Nanobody mutations at a helical site on an XRE family transcriptional regulator

The site on this XRE family transcriptional regulator from Lachnospiraceae posed a mixed chemical problem. Its helices presented nonpolar side chains beside many acidic and a few basic ones, so a binder had to cover greasy surface without stranding charges away from water. All complexes were modelled, and every outcome was a prediction rather than a measurement.

Target: MKNRILKIRKDNKLTQDAFAERLNLSKNFVWMLEKGERIASDRTIADICREFSVNERWIRTGEGEMYKEIEDEVAEVVSELLEESNPFYDLIIGIMETYQGLDSKSQELLKNSAQRLLDNLKKRD

Starting nanobody: EVQLVESGGGLVQAGGSLRLFCAASGFAFSDHIMAWLRQAPGKRREWVALITSSGKALYADSVKDRFTISRDNAKNTVSLQMNSLKPEDTAIYFCARLYGIIFDLWGQGTQVTVSS

Predicted complex (target, then binder):
Amino acid sequence: MKNRILKIRKDNKLTQDAFAERLNLSKNFVWMLEKGERIASDRTIADICREFSVNERWIRTGEGEMYKEIEDEVAEVVSELLEESNPFYDLIIGIMETYQGLDSKSQELLKNSAQRLLDNLKKRD
Amino acid sequence: EVQLVESGGGLVQAGGSLRLFCAASGFAFSDHIMAWLRQAPGKRREWVALITSSGKALYADSVKDRFTISRDNAKNTVSLQMNSLKPEDTAIYFCARLYGIIFDLWGQGTQVTVSS
């Protein structure tokens, strides 16, 4: 969590003072959070996520997309992939149906592979 | 236990309306893209609608302007308002969770039958 809080501040090009001010926190408290000397409360996490449009699952676990706007892009990509005019539609639907019958280990591998593909697609633009 | 449970299906006349509900449990619902899909007899599953954690909604062309997806993060529910129903909307409707580009969690489905 401490490294993800630091990433939010750095991505927004804020000093610890400016970051603390936007969250109504002290600079020392932000320093303690980023060093791991304090664990962010549920309220502090909610305030960070609201102020910076960050996904709570990502800040807590590192899973999923960091920003809610990136999640909107993922939803758009998925909607385009699932259009019936897509020449790969049957393949994509078939993969999703096959996923349900896989064991837990294979399901995890497929999810991780799909996430890497999505990350690579976002890097191209 | 991680699960999705659909409800609200039934028999309705063409031109009518129906509202489906999906109750989520066992995971951080508010952080996931949620979806409705459907499967008519003898056909493959097709997507119907997606809704992001921020509330952005996307729809398949066949249901656009007739269906509305919404979510209630306080109640861990996603719902589908279906208006101007047609016989071709007859299907089993599934609630699903999106992980990356894979639907990794599904409900058992709820039957919607639209009579002419």

Numbering ran sequentially along each chain, not by an antibody scheme. Initially, the binder's CDR2 loop faced the acidic stretch around target E71, while CDR3 covered target V78, L82 and M96 and reached K111. Each round mutated the incumbent, the best design so far, and only improvements were carried forward.

Round 1 combined D31E, L98I and Y99E, at binder positions touching target R57, V78 and K111, respectively. Predicted binding was unchanged. E31 hydrogen-bonded to the target R57 backbone and E99 paired with its charge, but E31 also neared the like-charged target E56 and I98 mostly lost V78. Gains and losses may have cancelled.

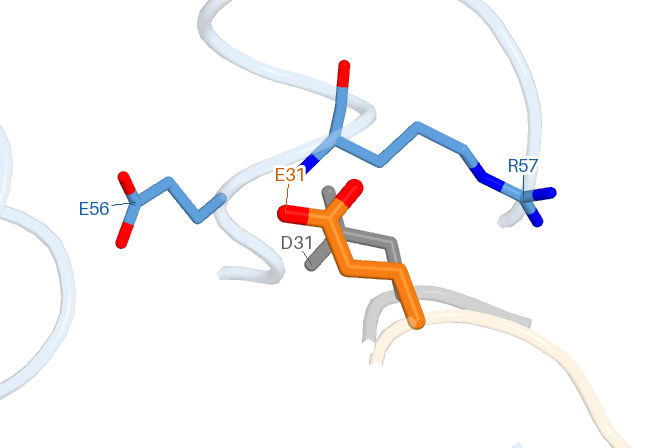
D31E beside target E56 and R57, with the old side chain gray, the new one orange and the target blue. In every panel, a dashed line is a polar contact in that particular model; the text counts only contacts that most of the models share.

Round 2 made Y99F, where the binder tyrosine rested against target K111. Computed binding held level. Phenylalanine kept the contact, suggesting that the hydroxyl contributed little.

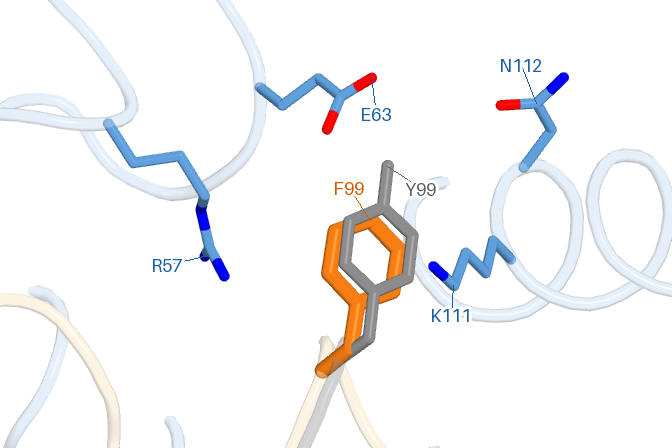
Y99F with target R57, E63, K111 and N112.

Round 3 introduced L50P, S53Q and I101Y. Binder L50 had covered target A75, V78 and S79, S53 had hydrogen-bonded to target N55 and E71, and I101 had met target V78 and L118. The variant underperformed in silico. It could not be placed reliably, leaving the cause unresolved, although proline can disrupt a strand.

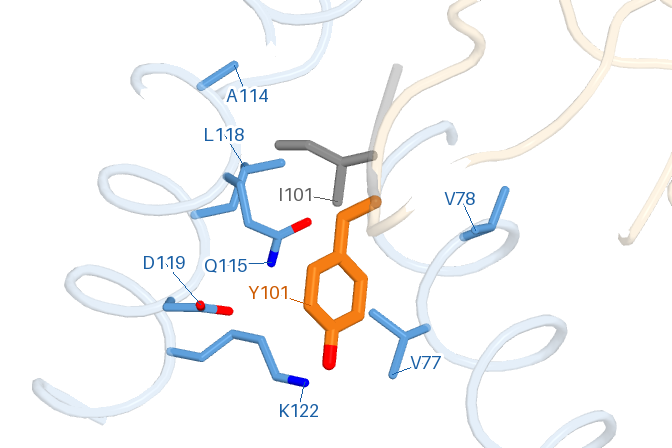
I101Y with target V77, V78, A114 and L118.

Round 4 changed the same CDR2 residues with L50I and S53E, and added Y99K beside target K111. Computed binding went down, again without a dependable pose. Repulsion was plausible, since each new charge replaced a residue touching a like charge on the target.

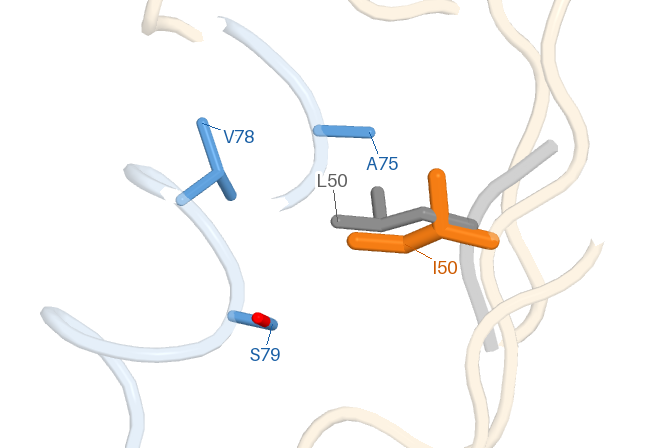
L50I with target A75, V78 and S79.

Round 5 combined S53L, S54R and K56Y. Beside the hydrogen-bonding S53, binder S54 had only grazed the target, while K56 formed a salt bridge with target E76. Predicted binding stayed about the same. L53 lost the serine's hydrogen bonds, perhaps offset by a salt bridge from R54 to target D72 and a hydrogen bond from Y56 to target E76.

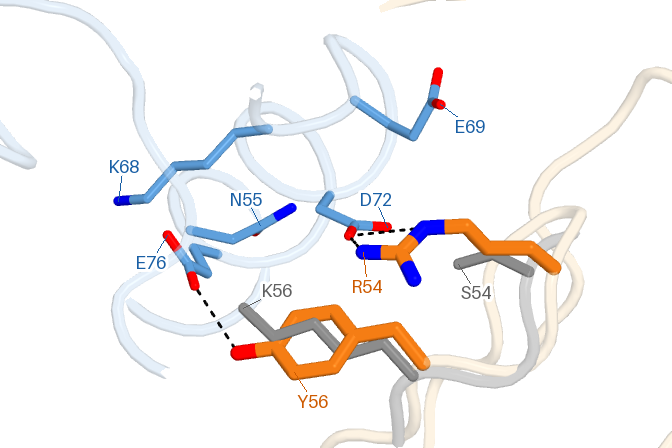
K56Y and S54R with target E69, D72 and E76.

Round 6 made D31G, removing a side chain that lay against target R57. Predicted binding improved, and the variant became the incumbent. Glycine only brushed target R57 and E71, so contacts did not explain the gain. Extra backbone freedom or one less acid near an acidic surface may have helped.

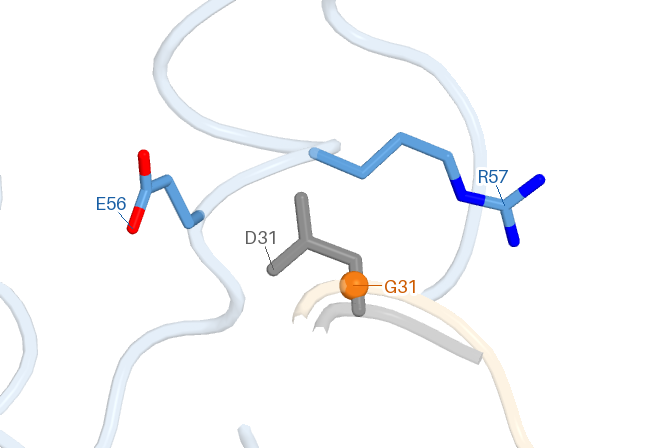
D31G with target E56 and R57.

Round 7 tested L58F, where leucine touched target A75 and E76. The variant matched the incumbent in silico. The ring also reached target S79, but binder K56 lost its salt bridge, possibly an even trade.

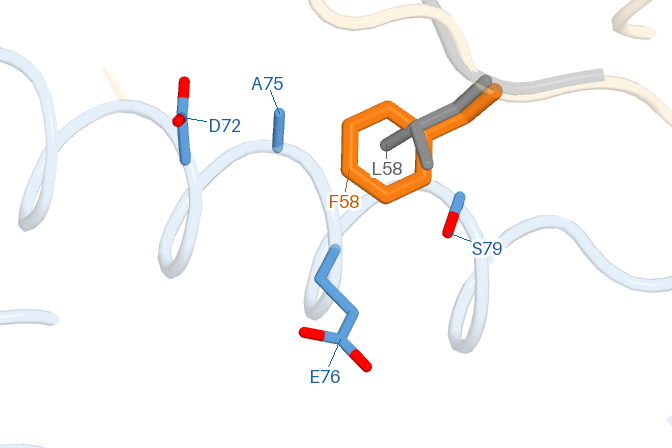
L58F with target D72, A75, E76 and S79.

Round 8 made D104G, at an aspartate that touched target Y99 and paired with target K111. Predicted binding was reduced. No reliable pose emerged, but the result suggested that this salt bridge helped anchor CDR3.

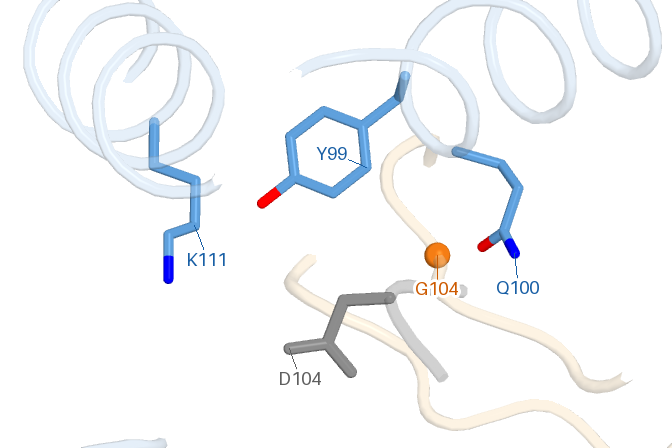
D104G with target Y99, Q100 and K111.

Round 9 brought L50H, S54H and G100Y. Binder L50 had contacted target V78 and S79, whereas S54 and G100 scarcely reached the target. Computed binding went up, and all three were carried forward. H50 hydrogen-bonded to the target A75 backbone, and H54 to target E71 and D72. Y100 covered target V74, A114, Q115 and L118 and hydrogen-bonded to E65 and Q115. Filling underused space probably helped, though no single mutation could be credited.

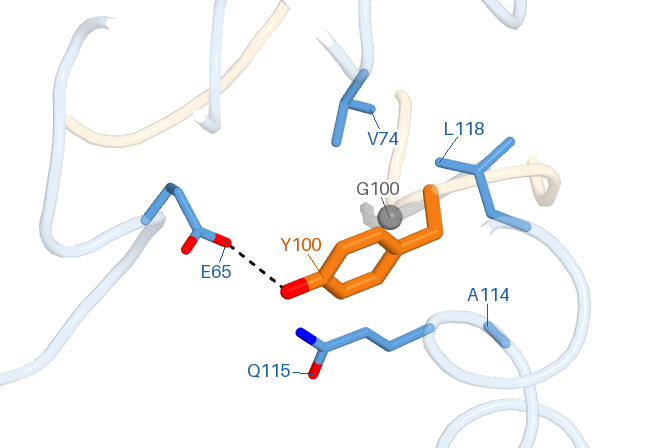
G100Y with target E65, V74, A114, Q115 and L118.

Round 10 combined H50L, L58F and D104E, altering the binder's contacts with target A75, E76 and K111. Predicted binding was unchanged. The hydrogen bond to target A75 and the salt bridge to target E76 disappeared, while E104 kept the pairing with target K111 and added a backbone hydrogen bond to Q100. Either acid seemed acceptable there.

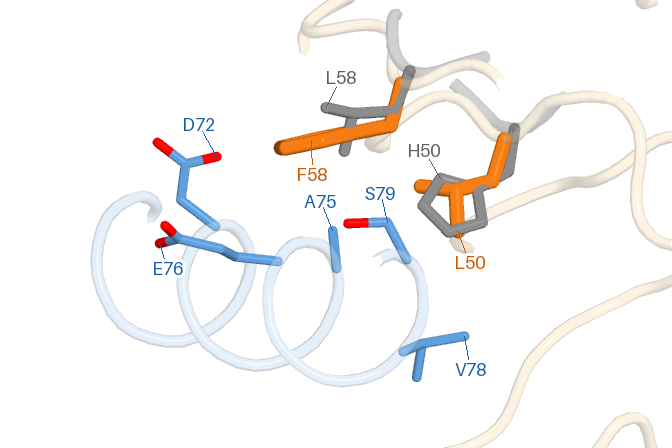
L58F and H50L with target A75, E76, V78 and S79.

Round 11 made G31L, Y100D and L105V. Binder G31 and L105 had made marginal contact, while Y100 lay across target V74, A114 and L118. The variant scored below the incumbent in predicted binding. L31 reached target R57 and E63, and V105 stayed peripheral. D100 traded the tyrosine's contacts for a salt bridge to target K111, likely poor compensation for uncovering nonpolar surface.

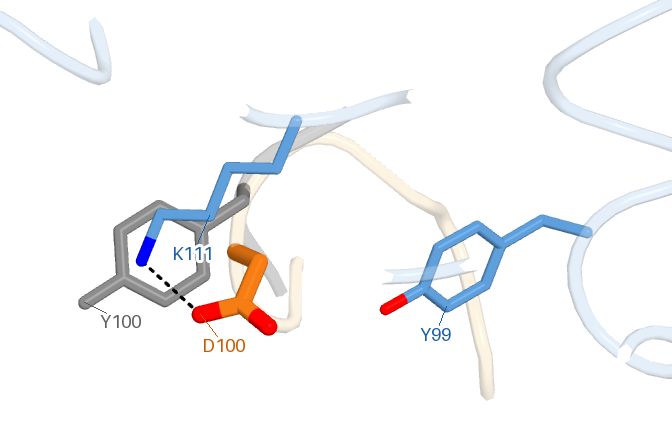
Y100D with target Y99 and K111, the old binder laid onto the new pose.

Round 12 trimmed the same tyrosine alone, with Y100A. Computed binding remained level. Alanine lost the hydrogen bonds but still touched target A114 and L118, suggesting that modest nonpolar contact sufficed.

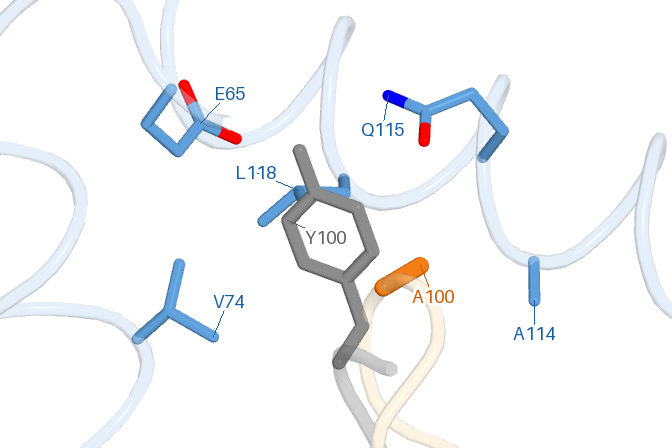
Y100A with target E65, V74, A114, Q115 and L118.

Round 13 introduced S30N, I101L and L105K. Binder S30 had hydrogen-bonded to target R57, I101 had met target I92, M96 and L117, and L105 had skimmed target Q100. Predicted binding was reduced. N30 held no stable contact, L101 sat loosely and K105 remained marginal, so either of the first two mutations could have been responsible.

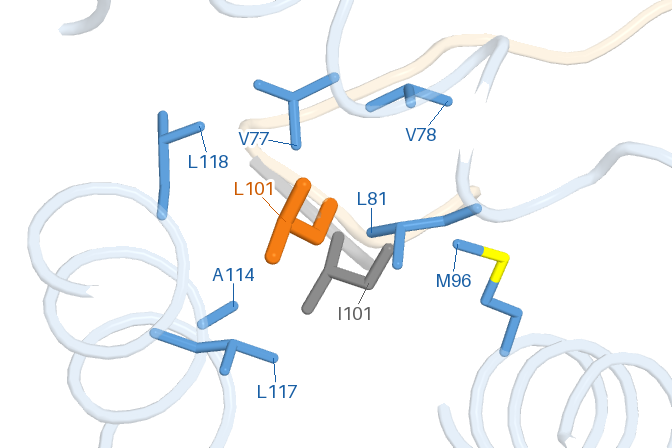
I101L with target V77, V78, M96 and L117.

Round 14 retested L58F, with leucine now against target A75, E76 and S79. Computed binding did not shift appreciably. Phenylalanine touched the same residues and binder K56 again lost target E76, so the extra bulk apparently offered nothing.

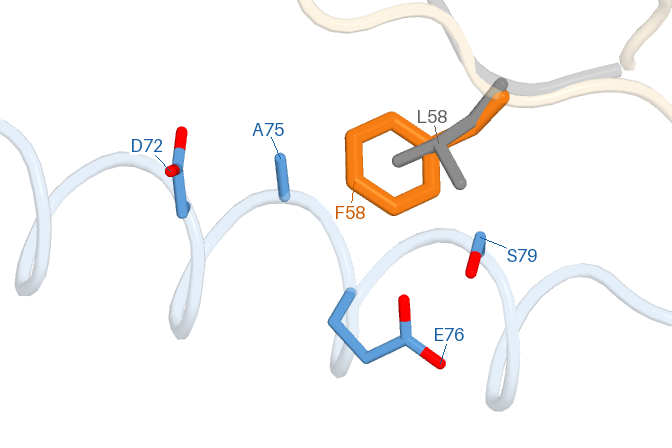
L58F with target D72, A75, E76 and S79.

Round 15 combined H50L, H54S and L58Y. The histidines had hydrogen-bonded to target A75, E71 and D72, with binder L58 on the same helix. The variant underperformed in silico. Y58 kept the leucine's contacts, but those hydrogen bonds vanished and binder K56 lost packing, probably loosening CDR2.

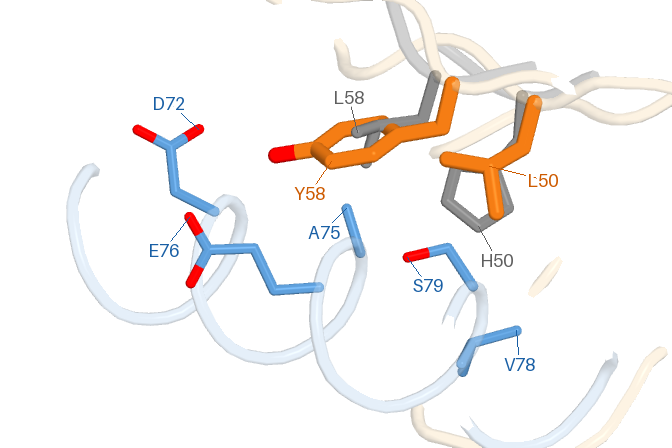
L58Y and H50L with target A75, E76, V78 and S79.

Round 16 made G31K, H54S and Y100G, at positions near target R57, bonded to E71 and D72, and covering A114 and L118, respectively. Computed binding went down sharply. All three new residues made only glancing contact, and binder S30 lost its bond to target R57. Weakening all three loops together may have explained the size of the drop.

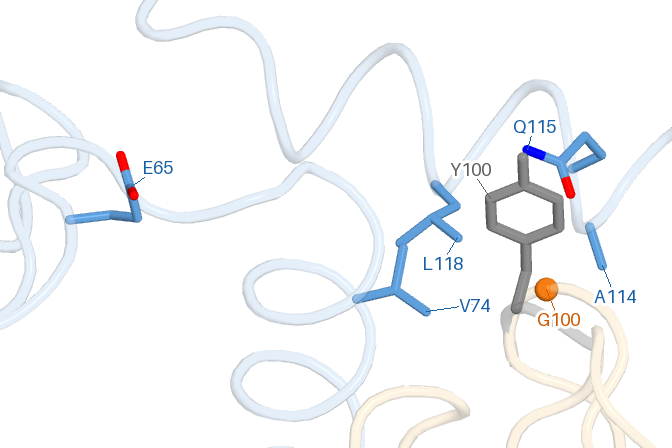
Y100G with target E65, V74, A114, Q115 and L118.

Round 17 combined H54S, I101L and D104E. Binder H54 had bonded to target E71 and D72, I101 had touched target I92, M96 and L117, and D104 had paired with target K111. The variant far outperformed the incumbent in silico and replaced it. S54 kept a hydrogen bond to target D72, L101 nestled among target V78, L81, L82, I92 and L118, and E104 bridged both target R57 and K111. Binder H32 also gained a hydrogen bond to target R57. Snugger packing and glutamate's longer reach plausibly contributed, yet each mutation had appeared earlier without a gain, so the benefit seemed to depend on context.

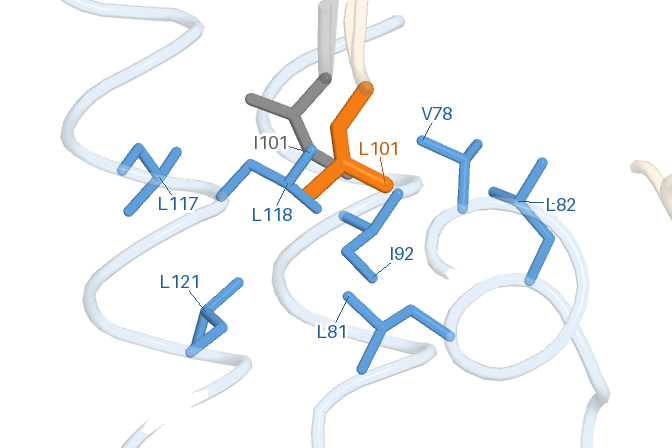
I101L with target V78, L81, L82, I92 and L118.

This design was the best overall, carrying D31G, L50H, G100Y, I101L and D104E. Its predicted binding was far above the start, with a confidently modelled interface.

Final nanobody: EVQLVESGGGLVQAGGSLRLFCAASGFAFSGHIMAWLRQAPGKRREWVAHITSSGKALYADSVKDRFTISRDNAKNTVSLQMNSLKPEDTAIYFCARLYYLIFELWGQGTQVTVSS

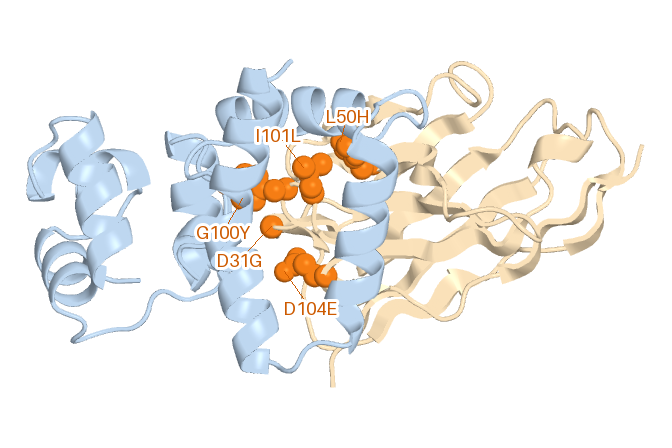
The final complex, with the target pale blue, the binder pale orange and side chains that differ from the start as orange spheres.

Overall, the predictions favored a nonpolar CDR3 core, with binder L101, I102 and F103 covering the surface around target V78, L82, M96 and A114, flanked by framework W47 and W106. They favored tyrosine or alanine at binder position 100 and an acid at 104 facing target K111, with glutamate also able to reach R57. Along the acidic helix they favored hydrogen-bond donors such as binder H50, S53 and S54, and in CDR1 glycine at 31, whereas an aromatic ring at 58 added nothing. The clearest thing to avoid was replacing the acid at 104 with glycine. Aspartate or glycine at 100, proline at 50 and like charges facing target E71 or K111 were also suspect, though each was introduced only alongside other mutations.